Fitting a nanobody to a charged helical face of a TerB family protein

The site on this target, a TerB family tellurite resistance protein from a Myxococcales bacterium, is mostly helical and crowded with charge. A cluster of carboxylates lies beside a few small nonpolar patches, with arginines farther along. Water already solvates such a surface well, so a binder must repay the cost of every charged group it covers.

The target sequence is: MTLDDLEPHERLAFAGLVRTMVRADGVLTAAESAALSTLAREVGSLRFWRCMTEAQQALPDMEDLSDAARNVSRPPVQQWIYEVLVGMAAADGNMGEAEGRLLDWLRALWGL

The starting nanobody, numbered sequentially along its chain rather than by an antibody scheme, is: EVQLVESGGGLVQAGGSLRLSCVASGISISNHRLAWYRQPPGNERDWVATIRRSKTRYADSVKGRFTVSRDNAKNTLYLQMNSLEPEDTATYYCWDFDSSIWGQGTLVTVSS

The predicted pose of the binder on its target:
Amino acid sequence: MTLDDLEPHERLAFAGLVRTMVRADGVLTAAESAALSTLAREVGSLRFWRCMTEAQQALPDMEDLSDAARNVSRPPVQQWIYEVLVGMAAADGNMGEAEGRLLDWLRALWGL
Amino acid sequence: EVQLVESGGGLVQAGGSLRLSCVASGISISNHRLAWYRQPPGNERDWVATIRRSKTRYADSVKGRFTVSRDNAKNTLYLQMNSLEPEDTATYYCWDFDSSIWGQGTLVTVSS
Repeated sequence: MTLDDLEPHERLAFAGLVRTMVRADGVLTAAESAALSTLAREVGSLRFWRCMTEAQQALPDMEDLSDAARNVSRPPVQQWIYEVLVGMAAADGNMGEAEGRLLDWLRALWGL
Repeated sequence: EVQLVESGGGLVQAGGSLRLSCVASGISISNHRLAWYRQPPGNERDWVATIRRSKTRYADSVKGRFTVSRDNAKNTLYLQMNSLEPEDTATYYCWDFDSSIWGQGTLVTVSS
């Protein structure tokens, strides 16, 4: 699945969740940076970085993110986003508590 | 039937202003998270601005020039666009996060 497969509001939510995951522990590791670069190549680099910039501006806090995530209603999209986030959390072999909480919250929200 | 209908688009010279409207019918948009997106010719639909309650967010490319607002009594979302530039040429869409509904769009063409 690529960003072309997502609707605009789904892309925004996806980018917001990715951004929140990589900033969850307050430190961007080399592994996380590499995972972002790999993800960007897989989903469309230009579109991915534009979405990340849009998410920073549109979804700066958890209330904004929560609203955006609730509006991702297609189960295949929910499952794909969740799997991408799990892969990113596992990128350095070490899942932080904040990353775990984000994944637990998202799983509950989407009934995964 | 629930609908969002945009209007107010048209041809305008650079430096000019337009006000777009998005009228909701079949639902109340009070307290809804609402957004404007735009799709430049040959490009993706990009986020422009969001409003929820009194909180607004803007893409950096429009900050200071565009103002999103709403009139709950008229069930209408507005976008005031000032200091228009040719790069603002696009079809503008309203989006309601709470009902997951797009409007059909209104074309804005900014001539130099």

Every structure here is a prediction, and every statement about binding is inferred from those predictions without any measurement.

Initially, the binder's Arg33 in CDR1 and Arg52, Arg53, Lys55 and Arg57 in CDR2 face the target's acidic cluster of Asp61, Glu63, Asp64 and Asp67. In CDR3, Trp95 rests on the target's His9 and Phe97 on its Asn71, while the framework covers the target's Pro8, Gln57 and Ala58. Mutations are always in the binder, and each variant is built on and compared with the working design, the best so far.

The first variant combines R57F and S100A, and predicted affinity falls sharply. Arg57 lay against the target's Pro60 and formed salt bridges with Asp61 and Asp64, whereas Ser100 in CDR3 only grazed Asn71. Phenylalanine cannot pair with carboxylates, but the variant has no reliable pose to show what causes the loss.

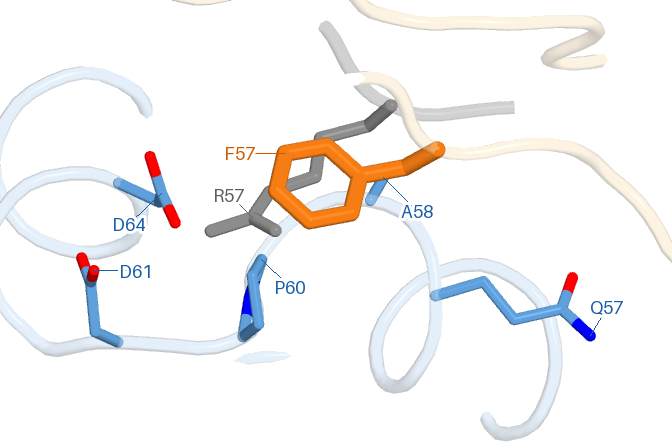
R57F near the target's Pro60, Asp61 and Asp64, with the old side chain gray, the new one orange and target residues blue. Dashes in these pictures mark polar contacts in a single prediction; the discussion ignores those that don't recur across predictions.

R53P with Y58R, both in CDR2, is predicted to be very damaging. Proline removes Arg53's salt bridge to the target's Glu63 and constrains the loop backbone, while Tyr58 had only brushed the target's Gln57. The complex cannot be modelled with confidence, so either mutation could be responsible.

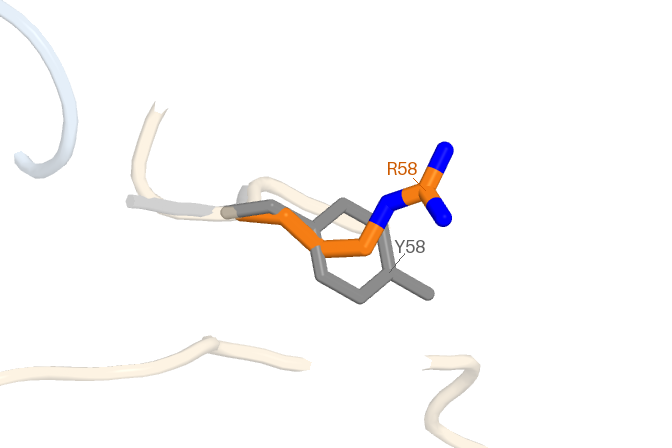
Y58R, with no target residue near enough to be drawn.

With R33D and R57Y, predicted affinity decreases. Arg33 packed against the target's Asp64 and Asp67 and paired with Asp64, so an aspartate here may be repelled, and tyrosine also gives up Arg57's charge. No dependable pose emerges to test that reading.

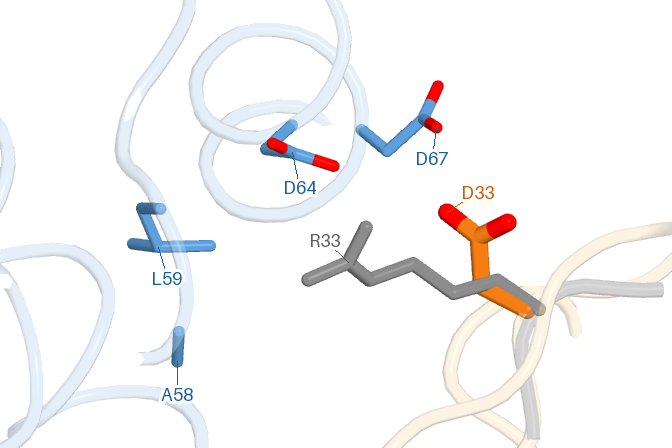
R33D laid onto the earlier design's pose, near the target's Asp64 and Asp67.

R52M and F97E together are predicted to be tolerated, with little net change. Met52 only skims the acidic cluster, where Arg52 paired with Glu63 and Asp67. Glu97 keeps phenylalanine's packing and backbone hydrogen bond with the target's Asn71 and adds a bond to the Ala68 backbone, while the binder's Trp47 gains contact with Leu12 and Glu54. Gains may offset losses, and the starting design stays.

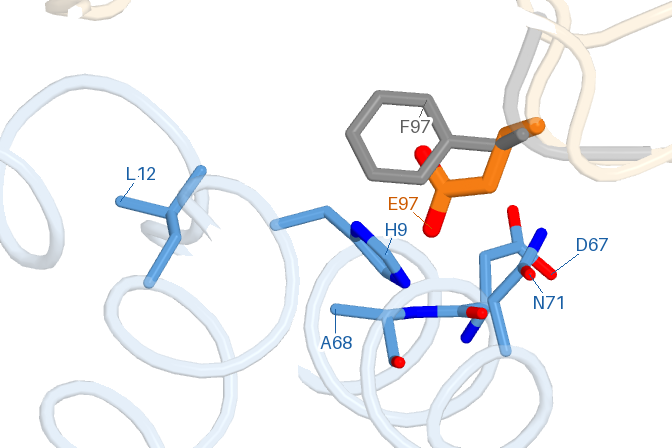
F97E beside the target's Asp67, Ala68 and Asn71.

The variant carrying R57N and A59G is predicted to bind far more weakly. Asparagine is shorter than Arg57 and uncharged, and glycine may loosen CDR2 where Ala59 lightly touched the target's Gln57. The placement is too uncertain to reveal new contacts.

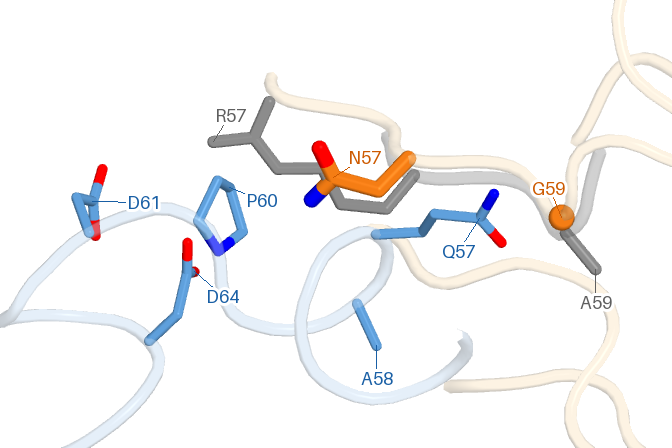
R57N and A59G near the target's Gln57, Ala58, Pro60, Asp61 and Asp64.

Pairing R57Y with S100N brings a steep fall in predicted affinity. Again a ring replaces the arginine beside the target's Pro60, and again no convincing pose results. Tyrosine has now fared poorly with different partners, which casts suspicion on it without isolating it.

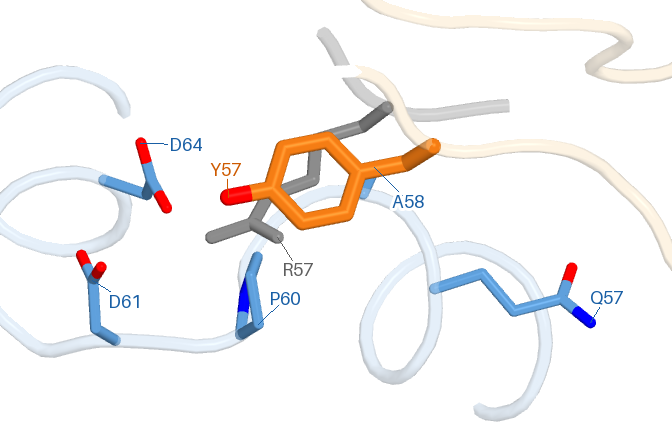
R57Y beside the target's Pro60, Asp61 and Asp64.

For R53E with S100Y, predicted affinity decreases greatly. Glutamate reverses the charge that paired with the target's Glu63, and tyrosine adds bulk near Asn71. Repulsion is a plausible cause, though no trustworthy pose supports it. The starting design remains the working design.

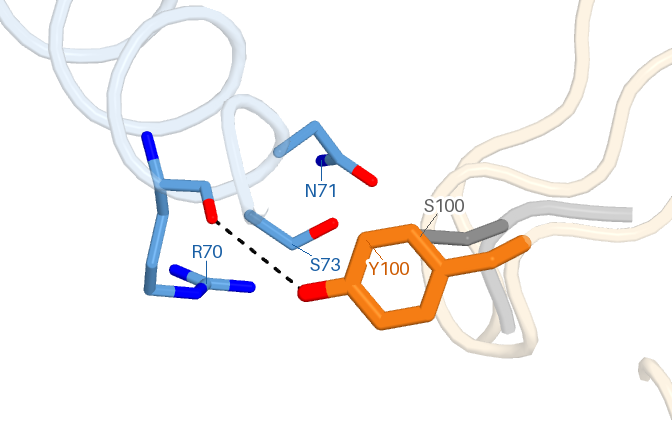
S100Y near the target's Arg70, Asn71 and Ser73.

R52N with W95H leaves predicted affinity about level. Asn52 trades the salt bridges to the target's Glu63 and Asp67 for a hydrogen bond to Asp64, and His95 bonds to Glu54 where tryptophan lay on His9. The nanobody docks differently, so this says little about the original arrangement, and neither mutation is kept.

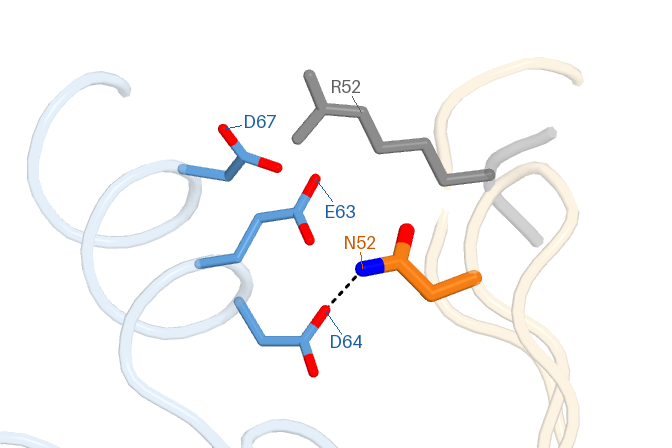
R52N near the target's Glu63, Asp64 and Asp67.

Y58H plus W95S is predicted to bind more weakly. His58 is as peripheral as the tyrosine was, but Ser95 makes no lasting contact where tryptophan covered the target's His9. Despite some gains elsewhere, the binder's Arg33 lets go of Asp64 and Phe97 loses its backbone bond to Asn71. The large ring may help seat the surrounding residues.

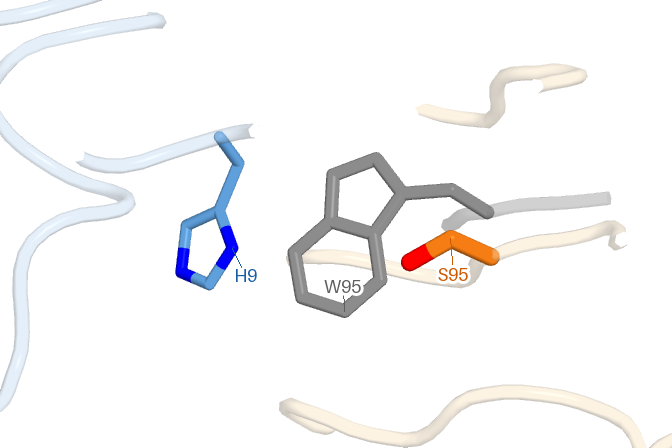
W95S opposite the target's His9.

With R52K and D98N, predicted affinity rises sharply. Lys52 preserves the salt bridges to the target's Glu63 and Asp67, and Asn98 in CDR3 gives up aspartate's glancing touch on Asn71. The gains lie elsewhere: the binder's Trp95 now packs against Asn71 and hydrogen-bonds to it, and Trp47 forms a backbone bond to Glu54. Shedding a negative charge near an acidic surface may help, though the mutations cannot be credited separately. This becomes the working design.

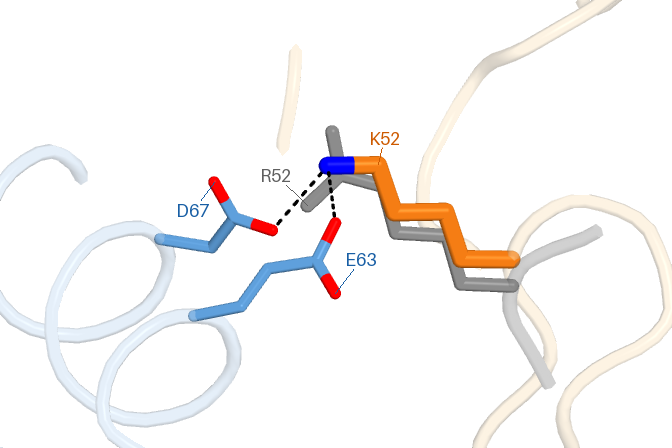
R52K facing the target's Glu63 and Asp67.

K52R and F97D are predicted to be damaging. Arginine makes the same salt bridges as lysine. Asp97 hydrogen-bonds to the target's Asn71 but lacks the ring's packing on Ala68 and Asn71, and Trp95 loses its own bond to Asn71. The weakened CDR3 contact is a likely contributor.

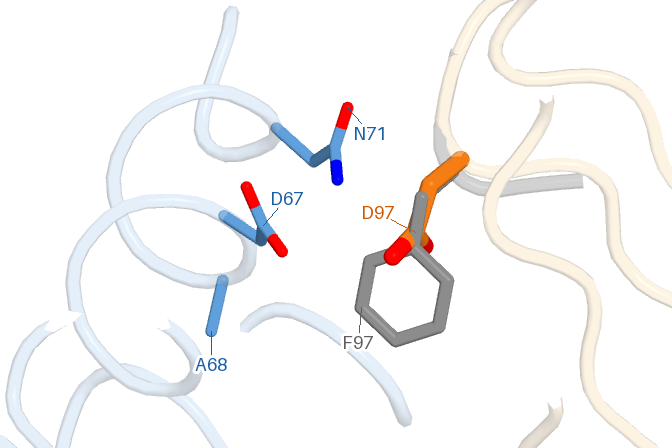
F97D beside the target's Asp67, Ala68 and Asn71.

The combination of T56I, R57L and S100R is predicted to be advantageous. Leu57 stays on the target's Pro60 without arginine's salt bridges, and the binder's Lys55 shifts from Glu63 to Asp64. Arg100 hydrogen-bonds to the backbone of the target's Arg70, where serine had been bonding to Asn71. Position 56 makes no persistent contact before or after. Position 57 evidently can do without a charge, perhaps because a compact nonpolar group suits the proline ring. All three mutations are carried forward.

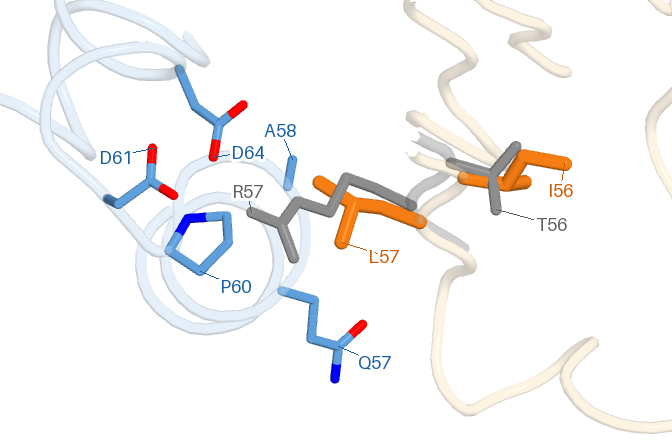
R57L and T56I near the target's Ala58, Pro60, Asp61 and Asp64.

Introducing L57F, Y58K and F97Y makes predicted affinity fall a long way. Phe57 touches the target's Asp64 as well as Pro60, Lys58 remains marginal, and Tyr97 holds Asn71 but loses phenylalanine's packing on Asp67. The binder's Trp47 gains Leu12 but loses its bond to Glu54. A ring against a carboxylate may hinder its solvation without offering a partner.

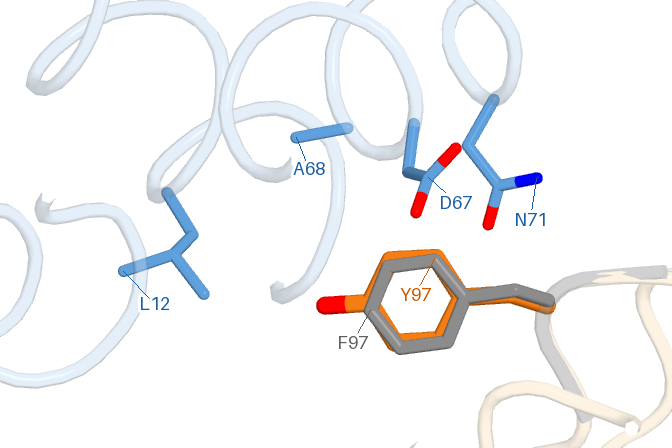
F97Y among the target's Leu12, Asp67, Ala68 and Asn71.

L57Q with F97H is predicted to bind much more weakly. The new glutamine stays on the target's Pro60 and bonds to Asp64, while His97 adds a bond to Asn71 but leaves Asp67. Trp95's bond to Asn71 disappears. Added hydrogen bonds may merely replace those these polar groups already make with water.

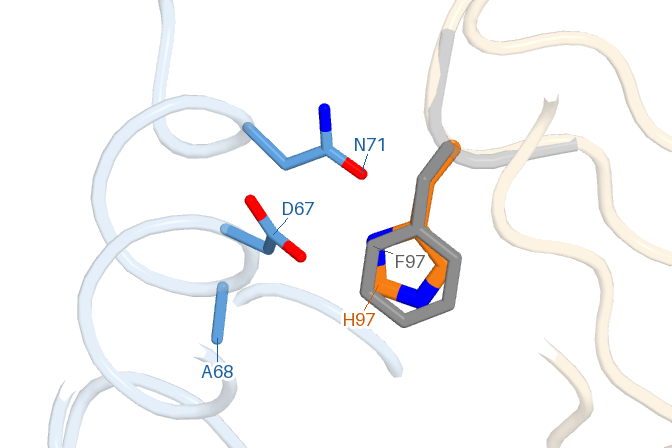
F97H near the target's Asp67, Ala68 and Asn71.

Predicted affinity decreases with N31G, K52R and R100P. Position 31 in CDR1 stays clear of the target, and Arg52 pairs with Asp61, Glu63 and Asp64 while leaving Asp67. Pro100 settles on the target's Asn71 in place of the bond to the Arg70 backbone, as Trp95 loses its hydrogen bond to Asn71 and Phe97 its packing there. The new salt bridges apparently do not compensate.

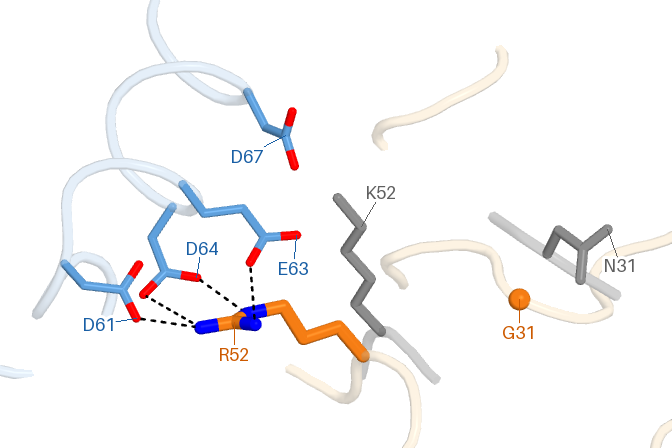
K52R and N31G, with the target's Asp61, Glu63, Asp64 and Asp67.

Y58L, F97M and R100F together are predicted to be highly damaging. Leu58 drifts out of contact, and Met97 reproduces phenylalanine's contacts. Phe100 lies on the target's Asn71 and Ser73, abandoning the Arg70 backbone, and the binder's Arg33 loses Asp64 as Lys52 picks it up. The lost polar anchors may matter more than the added packing.

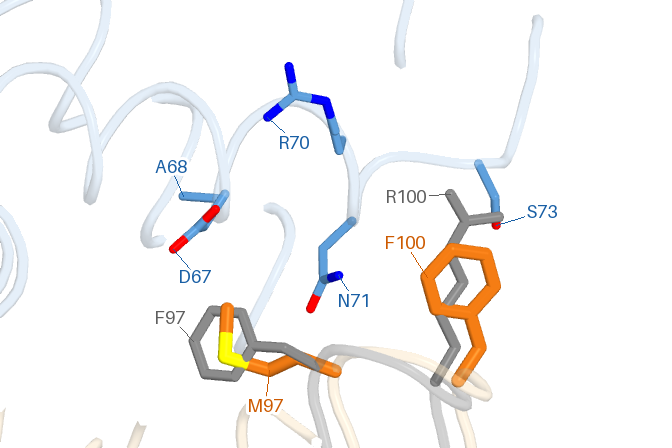
F97M and R100F near the target's Asp67, Arg70, Asn71 and Ser73.

With R33K and S99T, predicted affinity increases. Lys33 retains the salt bridges that arginine was making with the target's Asp64 and Asp67, but packs only on Asp67. Thr99, like the serine, has no stable target contact, and the binder's Trp47 gains packing on Leu12. The slimmer cation may fit more easily, although threonine could act through the shape of CDR3. Both enter the working design.

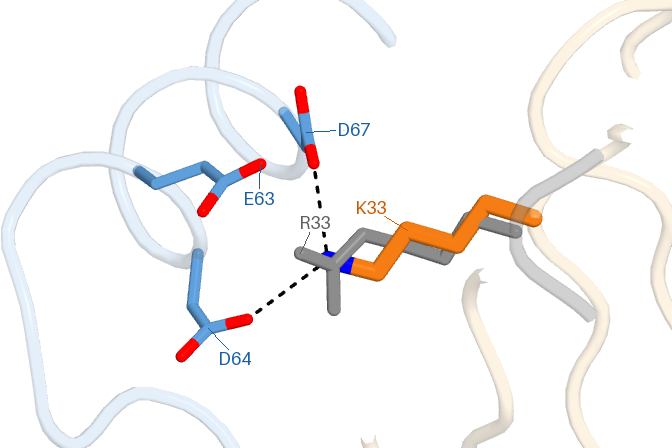
R33K facing the target's Glu63, Asp64 and Asp67.

K33R combined with R100I is predicted to bind far more weakly. Arg33 again packs on the target's Asp64, and Trp47 comes off Leu12, reversing the previous shifts. Ile100 rests on Asn71 but has no side-chain donor for the Arg70 backbone. Either change could contribute.

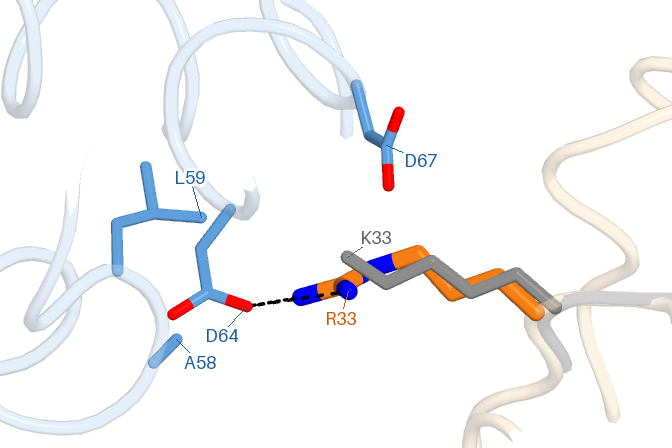
K33R near the target's Ala58, Leu59, Asp64 and Asp67.

L57M with R100P produces a large decrease in predicted affinity. Methionine covers the target's Pro60 much as leucine does. Pro100 again exchanges the Arg70 bond for packing on Asn71, with the same losses at Trp95 and Phe97, and Trp47 also leaves Leu12. That repetition suggests proline disturbs CDR3, and the working design stands.

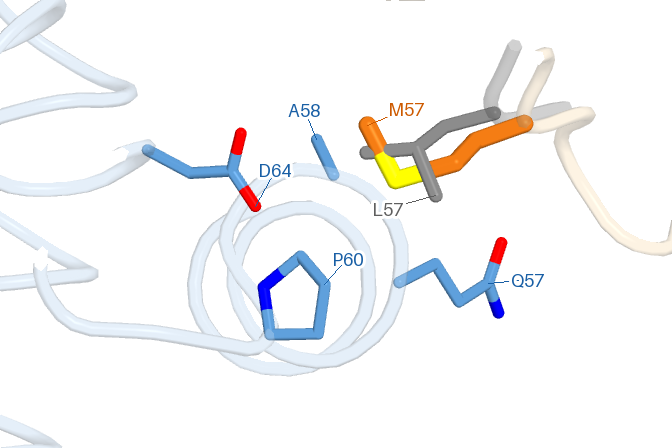
L57M beside the target's Ala58, Pro60 and Asp64.

The best design overall therefore carries R33K, R52K, T56I, R57L, D98N, S99T and S100R. Its interface is modelled with confidence, and it is predicted to bind far more tightly than the start.

Its sequence is: EVQLVESGGGLVQAGGSLRLSCVASGISISNHKLAWYRQPPGNERDWVATIKRSKILYADSVKGRFTVSRDNAKNTLYLQMNSLEPEDTATYYCWDFNTRIWGQGTLVTVSS

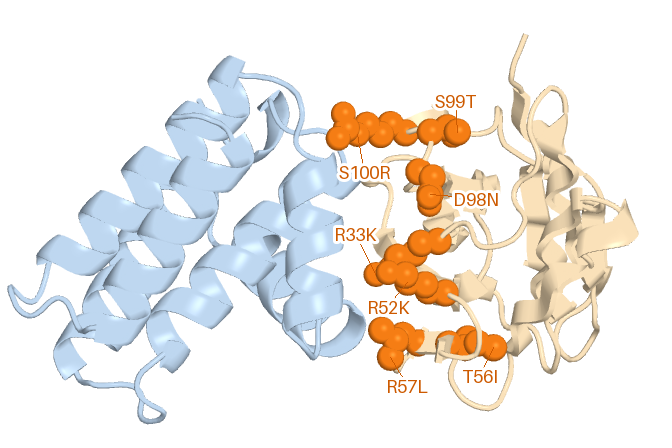
The final complex, with the target pale blue, the binder pale orange and side chains that differ from the start as orange spheres.

The predictions favor a binder that meets the target's acidic cluster with lysines at 33, 52 and 55, and its Pro60 with leucine at 57. In CDR3 they favor Trp95 against the target's His9 and Asn71, Phe97 against Asp67 and Asn71, and Arg100 reaching the Arg70 backbone. The framework contacts were never varied but form much of the interface: the binder's Tyr37, Arg45 and Trp102 surround Pro8, its Glu44 and Asp46 pair with target arginines, and its Trp47 and Asp60 hold the target's Gln57.

The predictions disfavor acidic residues at binder positions 33 and 53, aromatic rings at 57, serine at 95, and proline or bulky nonpolar replacements for Arg100. Replacing Phe97 at best breaks even. Since mutations always came in groups, these preferences are inferences, but the better designs consistently keep their charge pairing with the acidic cluster while CDR3 stays closely seated on the target's Asn71.